The surface covered by this 63-residue minibinder centres on a strand near the C-terminus of its target, a universal stress family protein from Acidithiobacillus. Around that strand lie loops and helices that offer a mix of hydrophobic and charged side chains.

Target sequence: MFQKILVAYDGSPSSEVALGQGAELARLGRSELHLFGVIVSTGGMAIGQAAGAEDVLGREGNAIRSSLDAVAGTLHAEGLRVVTQTAEGSPAEEIARYALQTGADLLVIGHIPHFSLGHWLQGSVAKALLRELPCSILVAKER

Starting binder: MIPIQYIEVGDDEIKIIVNPELIKKSGKKISKEDFEFLIEFLKKEYPDKKIKANVKDLEKYLD

Computed backbone of the complex, before any changes:
Amino acid sequence: MFQKILVAYDGSPSSEVALGQGAELARLGRSELHLFGVIVSTGGMAIGQAAGAEDVLGREGNAIRSSLDAVAGTLHAEGLRVVTQTAEGSPAEEIARYALQTGADLLVIGHIPHFSLGHWLQGSVAKALLRELPCSILVAKER
Amino acid sequence: MIPIQYIEVGDDEIKIIVNPELIKKSGKKISKEDFEFLIEFLKKEYPDKKIKANVKDLEKYLD
């Protein structure tokens, strides 16, 4: 069975599916589950001009943390080992970095609007990080 | 051990993608048991989608 499952979550409908599937896979396999919330920051937007952007990122971050905490609480009550973490940044870079740091066996992500896994693998920085990933990737979708 | 890079759920089908060049460099593979577990899980989650692989060696696990 997978020992360490990482779920990447950004609050989108497809990431909600990924969260549910990653949690169920961890429950069935008794895996350690890492719930990783990505607060999307499109570079440069926050520099010096950040008042409105900072407030939006703050609210988005709180919603993501709240959703992850709820899932973690349920799984903790079932006796699973669950770790939650958030980061701001480019999803491809942050997800790959965290997967590498944790040594996840399986990465579960959702389809991101206007961003496919194929497109992600074509990006130069993300491609370099993904070459070193120790895990298989499941891309979940709404039914 | 099965050399899977990723599994992508699409509109009509589930695609299992093997990229031999990336697998060589990472060295990561999943066990036959973990692969079969994932396949059975996906059949339950998406009963109306076909599961296809880009390599013939995996077809025996897909029904």

Nothing here was measured: the structures were computed, and every outcome was inferred from them.

In the starting model, the binder's first strand paired with the target's strand, with binder Ile7 and Val9 making backbone hydrogen bonds along target Ile137 to Val139. The binder's second helix lay against the target helix carrying Gln21, Glu24, Leu25 and Leu28. A script chose the changes, and each trial was built on and compared with the best design so far, called the baseline.

## Trial 1: positions 9 and 22

Val9→Ala + Leu22→Val ranked about level with the starting design, which remained the baseline. Val9 had hydrogen-bonded to target His111 and Val139 and rested against Ala140 and Lys141, whereas alanine only grazed Val139 and Lys141. In the binder's first helix, Val22 lost the contact that leucine had made with target Arg131. The binder shifted, and the contacts did not explain why these losses cost so little.

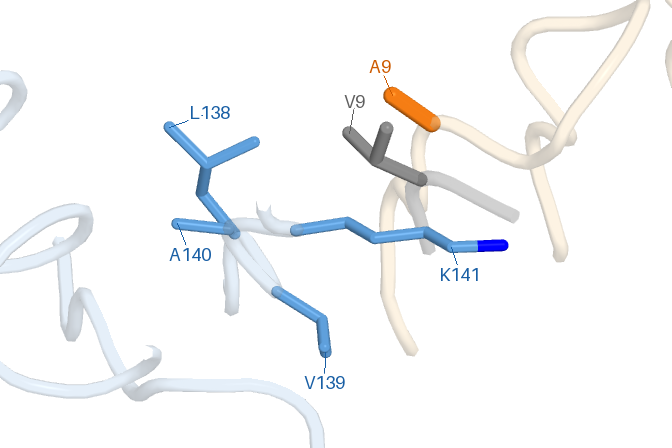
Val9→Ala near target Val139, Ala140 and Lys141, with the old side chain gray, the new one orange and the target's residues blue. Only one of the repeated predictions is pictured each time, with dashes for its possible hydrogen bonds; the text follows the consensus of the predictions, so the two can differ.

## Trial 2: positions 8 and 26

Glu8→Leu + Ser26→Asp gave a better predicted binder, and both changes entered the baseline. On the pairing strand, Leu8 kept glutamate's contact with target Val139 and gave up His111. Asp26 had no lasting contact, where serine had brushed target Arg131 and Leu133, while nearby binder Lys28 gained a backbone hydrogen bond with target Pro134. Leucine plausibly suited a hydrophobic neighbour better than a charged group did, but neither change was tested alone.

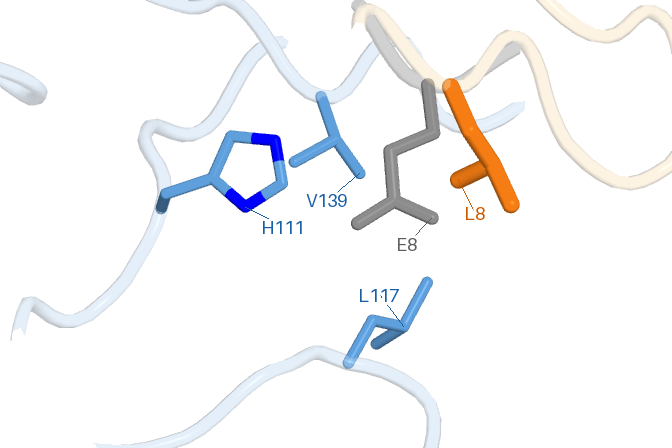
Glu8→Leu beside target His111, Leu117 and Val139.

## Trial 3: positions 8 and 46

Leu8→Met + Tyr46→Phe ranked far lower, and the binder could not be placed reliably. Leu8 had touched target Val139, while Tyr46, just past the second helix, had hydrogen-bonded to target Gln21 and the backbone of Lys141. Phenylalanine lacks tyrosine's hydroxyl, a possible cause, though the flexible methionine may have contributed.

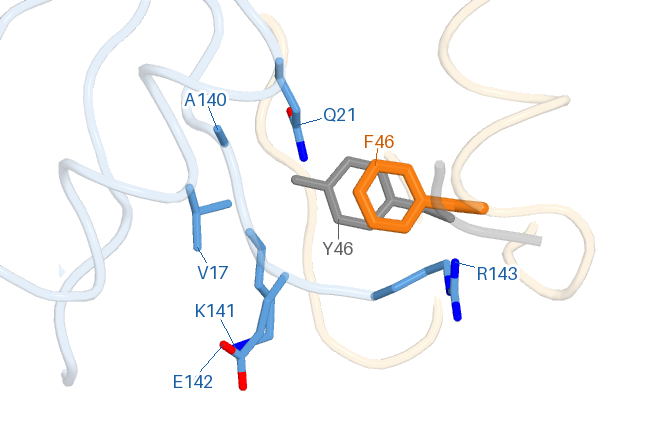
Tyr46→Phe with target residues including Gln21, Lys141 and Arg143.

## Trial 4: position 9

With Val9→Trp, predicted affinity decreased. Valine had fitted against target Val139, Ala140 and Lys141, but tryptophan held none of these contacts or the backbone hydrogen bonds. The binder moved, and target Ile137 paired with binder Ile4 and Tyr6 in place of Gln5. The large ring was probably incompatible with the original strand alignment.

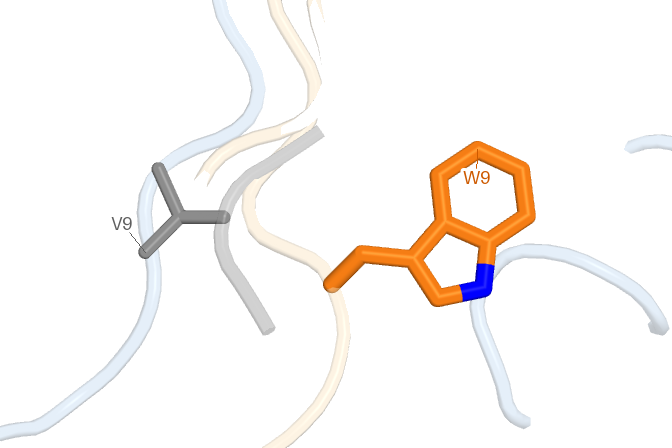
Val9→Trp, with the old binder laid onto the new pose and no target residue near enough to draw.

## Trial 5: position 9

Val9→Ala, this time alone, came out far behind in the prediction, with no trustworthy placement of the binder. Valine's branched side chain favors strand geometry, and alanine offers less surface to target Val139 through Lys141. Yet the same change had been tolerated in trial 1, so its cost apparently depended on the rest of the sequence.

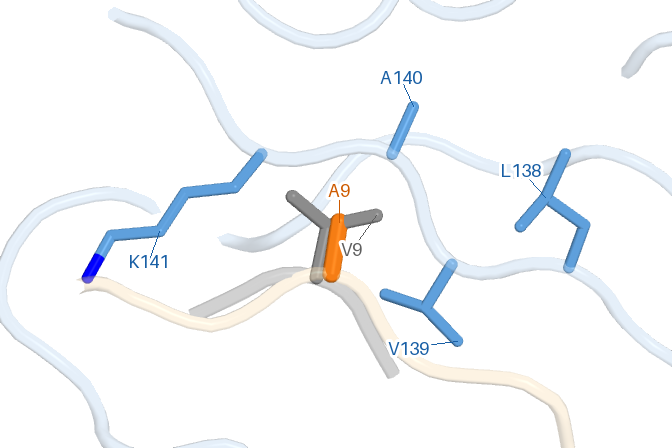
Val9→Ala alongside target Leu138, Val139, Ala140 and Lys141.

## Trial 6: position 45

Glu45→Gln left predicted affinity essentially unchanged and was not kept. The neutral amide gave up a salt bridge with target Arg143, retained a backbone hydrogen bond to it, and settled against target Gln21. The charge pair seemed dispensable, as can happen when water competes for both partners.

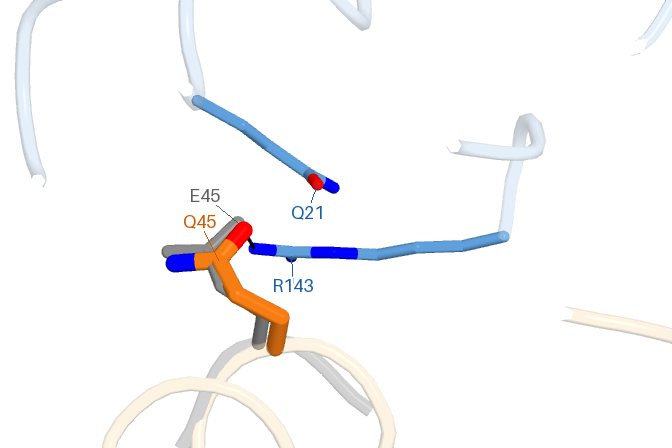
Glu45→Gln with target Gln21 and Arg143.

## Trial 7: positions 6 and 41

Tyr6→Trp + Phe41→Met made a much poorer predicted binder. On the strand, Trp6 kept target Ile137 and exchanged Leu117 for Val139. On the second helix, Phe41 had covered target Gln21, Glu24 and Leu25, whereas methionine reached Leu25 and Leu28. Binder Phe37 and Leu38 also lost target Leu25, suggesting looser packing between the helices, although the two changes could not be separated.

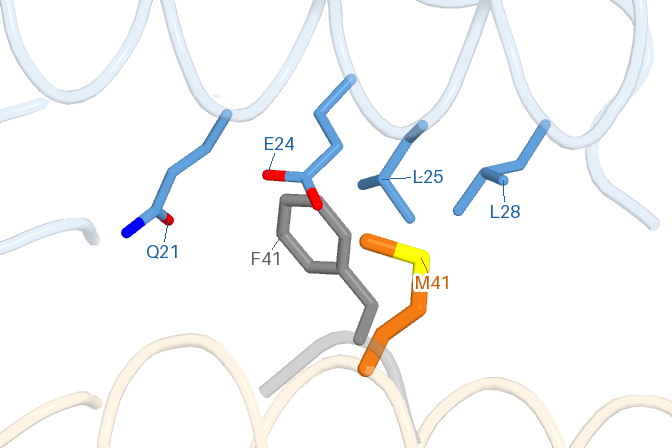
Phe41→Met facing target Gln21, Glu24, Leu25 and Leu28.

## Trial 8: position 2

Ile2→Pro ranked higher and was carried forward. Isoleucine had found no stable partner, but proline nestled against target Pro134 and Cys135, in the loop before the target's strand. Its rigid ring may have steadied the binder's N-terminus there. The pose also shifted, bringing binder Tyr6 to target Trp120 and Arg131 and breaking binder Lys28's backbone bond with target Pro134.

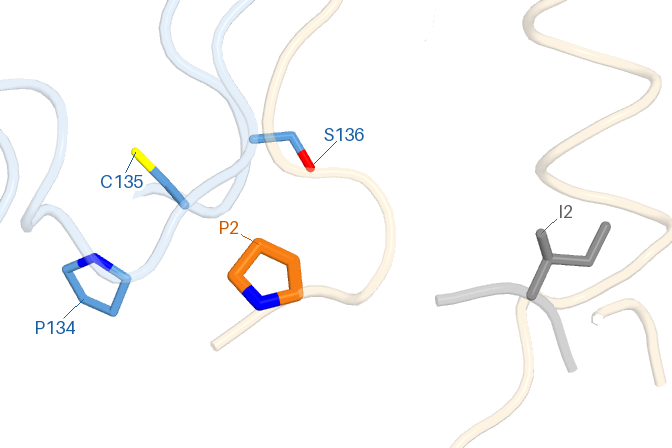
Ile2→Pro near target Pro134, Cys135 and Ser136, with the old binder laid onto the new pose.

## Trial 9: positions 41 and 48

Predicted affinity decreased sharply with Phe41→Met + Asp48→Gln, and no dependable complex emerged. Asp48 had sat in a loop without consistent target contact, so removing the Phe41 ring from the target helix was the likelier cause. Again, though, methionine had not been tested alone.

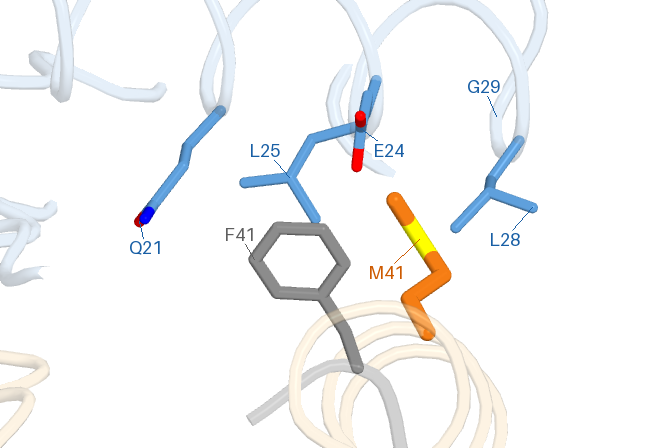
Phe41→Met with target residues including Gln21, Glu24 and Leu25.

## Trial 10: position 41

Phe41→Leu ranked far below the baseline. Leucine touched target Leu28 instead of Gln21, Glu24 and Leu25, and the binder shifted, leaving its Glu45 near the like charge of target Glu24. This single change suggested that being hydrophobic was not enough here. A broad, flat ring can span a leucine and the carbon stems of polar neighbours, which would also fit both methionine results.

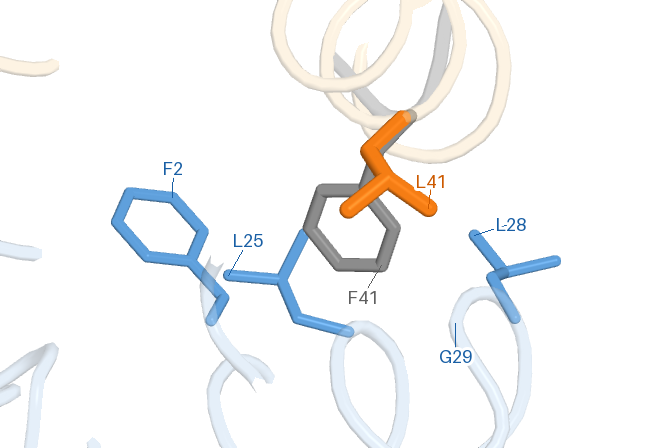
Phe41→Leu near target Phe2, Leu25 and Leu28, with the old binder laid onto the new pose.

## Trial 11: positions 5 and 10

Gln5→Phe + Gly10→Asp came out far behind, with the binder's position uncertain in the prediction. Gln5 had paired through its backbone with target Ile137, and Gly10 had only skimmed target Leu117 and Lys141. The ring may have fitted badly, or the loop may have needed glycine's flexibility; the contacts could not settle which.

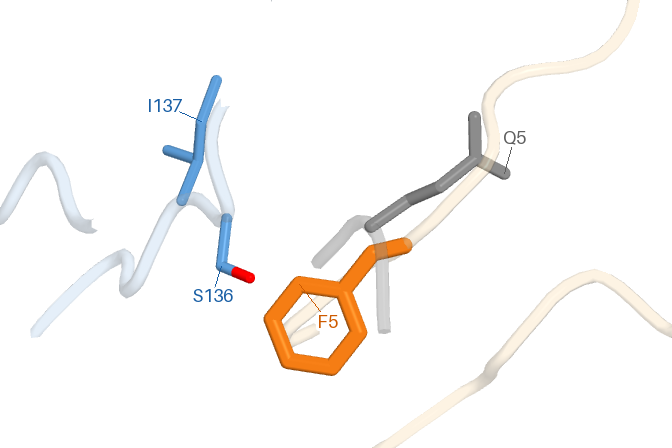
Gln5→Phe near target Ser136 and Ile137, with the variant laid onto the earlier design's pose.

## Trial 12: position 8

Leu8→Gly produced a far poorer predicted binder. In the baseline, leucine lay against target Leu117, Trp120 and Val139, and glycine retained only a glancing contact with Val139. The change probably both uncovered a hydrophobic patch and loosened the pairing strand, since glycine is a poor strand former.

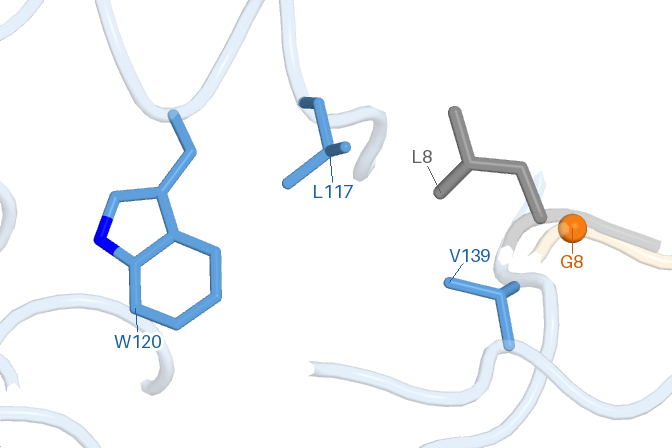
Leu8→Gly beside target Leu117, Trp120 and Val139.

## Trial 13: positions 13 and 33

Glu13→Lys + Glu33→Ser ranked lower. Both sites were peripheral: position 13, on the second strand, lost a faint contact with target Leu117, and position 33, on the second helix, gained one with target Met1. Elsewhere, binder Ile4 and Tyr6 lost hydrogen bonds to target Ser136 and Arg131, respectively. The effect may have been indirect, as the changed residues' own contacts explained little.

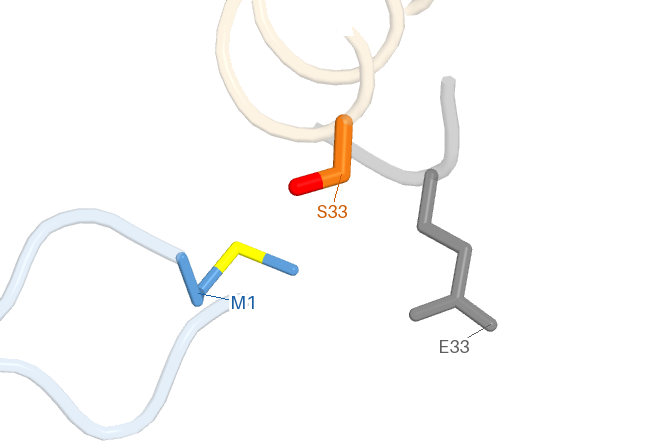
Glu33→Ser next to target Met1.

## Trial 14: position 6

Tyr6→Ala came out about even in the prediction, so tyrosine stayed. It had touched target Trp120, Arg131 and Ile137 and hydrogen-bonded to the Arg131 backbone, while alanine scarcely reached Ile137. A side chain can evidently look well connected in a model and still add little to predicted affinity.

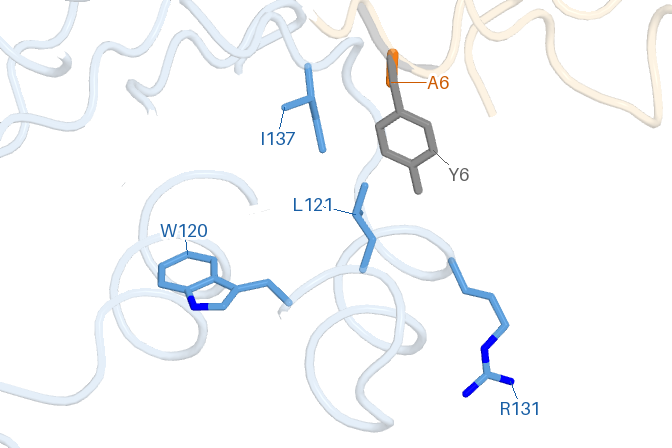
Tyr6→Ala with target Trp120, Leu121, Arg131 and Ile137.

## Trial 15: position 46

Tyr46→Asn brought a large decrease in predicted affinity and left no convincing binding arrangement. Tyrosine had lain against target Gln21, Lys141 and Arg143, linking the first two through hydrogen bonds. Asparagine can also form such bonds, but it was probably too short to bridge that gap, and it has no ring to pack.

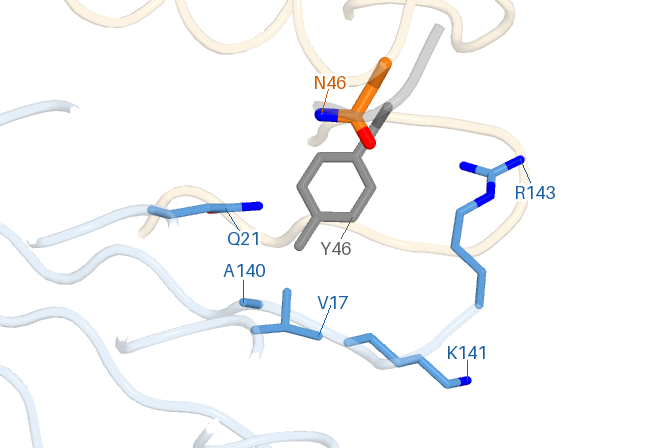
Tyr46→Asn among target Val17, Gln21, Ala140, Lys141 and Arg143.

## Trial 16: positions 5 and 44

Gln5→Lys + Lys44→Arg came out ahead in the prediction and became the baseline. Lys5 preserved the strand pairing with target Ile137 and added hydrogen bonds to the backbones of target Leu130, Arg131, Leu133 and Cys135. Carbonyl oxygens exposed where a helix ends are natural partners for lysine's positive tip. Arg44 formed a salt bridge with target Glu24, which lysine had hardly touched. Either change, or both, could have supplied the gain.

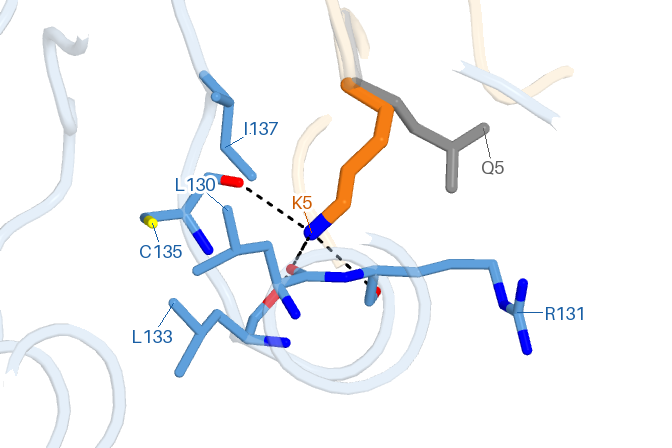
Gln5→Lys with target Leu130, Arg131, Leu133, Cys135 and Ile137.

## Trial 17: positions 45 and 49

Glu45→Gln + Lys49→Ala ranked much like the baseline and was set aside. Gln45 stayed against target Gln21, trading glutamate's hydrogen bond with it for a backbone bond to target Arg143. Loop position 49 had no regular target partner as either lysine or alanine.

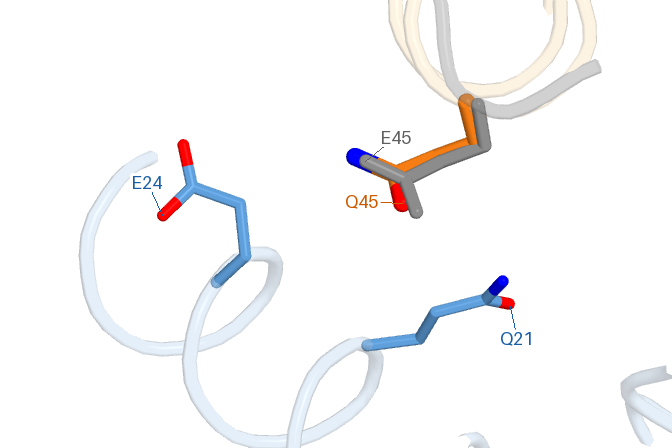
Glu45→Gln beside target Gln21 and Glu24.

## Trial 18: positions 18 and 45

Predicted affinity held roughly steady with Val18→Ile + Glu45→Gln, and the baseline stood. Position 18, on the second strand, did not engage the target before or after. Gln45 repeated its exchange of hydrogen bonds from target Gln21 to Arg143, further evidence that the negative charge was optional.

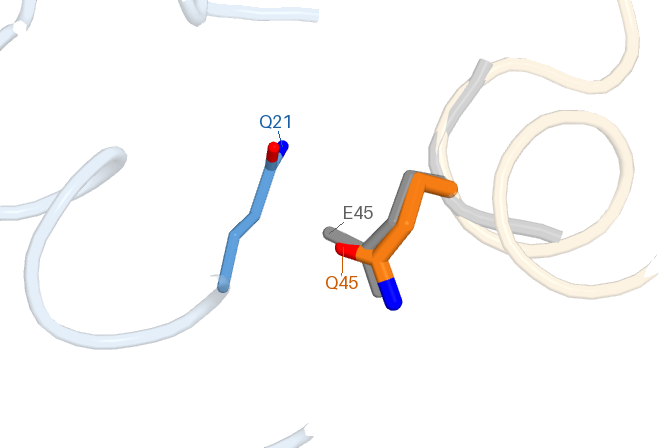
Glu45→Gln next to target Gln21.

## Trial 19: position 45

Glu45→Tyr gave a poorer predicted binder. The ring spread over target Gln21, Glu24 and Arg143 but lost the hydrogen bond to Gln21, without the bond to Arg143 that glutamine had made. Despite the wider contact, this polar site seemed to prefer a slimmer, flexible side chain.

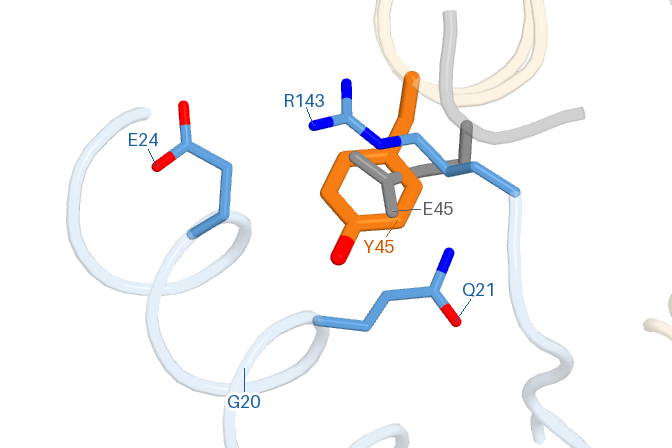
Glu45→Tyr with target Gly20, Gln21, Glu24 and Arg143.

## The resulting design

The best design came from trial 16 and ranked far higher than the start, with a confidently predicted interface. It carried Ile2→Pro + Gln5→Lys + Glu8→Leu + Ser26→Asp + Lys44→Arg.

Final binder: MPPIKYILVGDDEIKIIVNPELIKKDGKKISKEDFEFLIEFLKREYPDKKIKANVKDLEKYLD

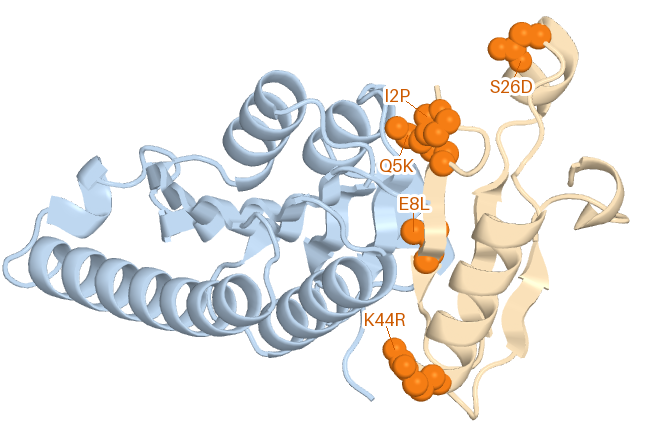
The whole final complex, with the target pale blue, the binder pale orange and the side chains that differ from the start as orange spheres.

## What this target wants

The predictions favor a binder strand paired with target Ile137 to Val139 through binder positions 5, 7 and 9. Along it, they favor leucine at 8 to cover the hydrophobic patch around target Leu117, Trp120 and Val139, and a compact valine at 9. Just before it, proline at 2 suits the target's Pro134 loop.

On the helical side, they favor two aromatic anchors: binder Phe41 across target Gln21, Glu24 and Leu25, and binder Tyr46 linking target Gln21 to Lys141. Binder Lys5 and Arg44, tested only together, offer positive charges to the target's backbone carbonyls and Glu24. Binder position 45 accepts glutamate or glutamine, and position 6 can do without its ring.

In the binder, the predictions argue against glycine at 8, tryptophan at 9, an aliphatic replacement at 41, tyrosine at 45 and a short polar residue at 46. Alanine at 9 is a risk, tolerated in one sequence and very costly in another.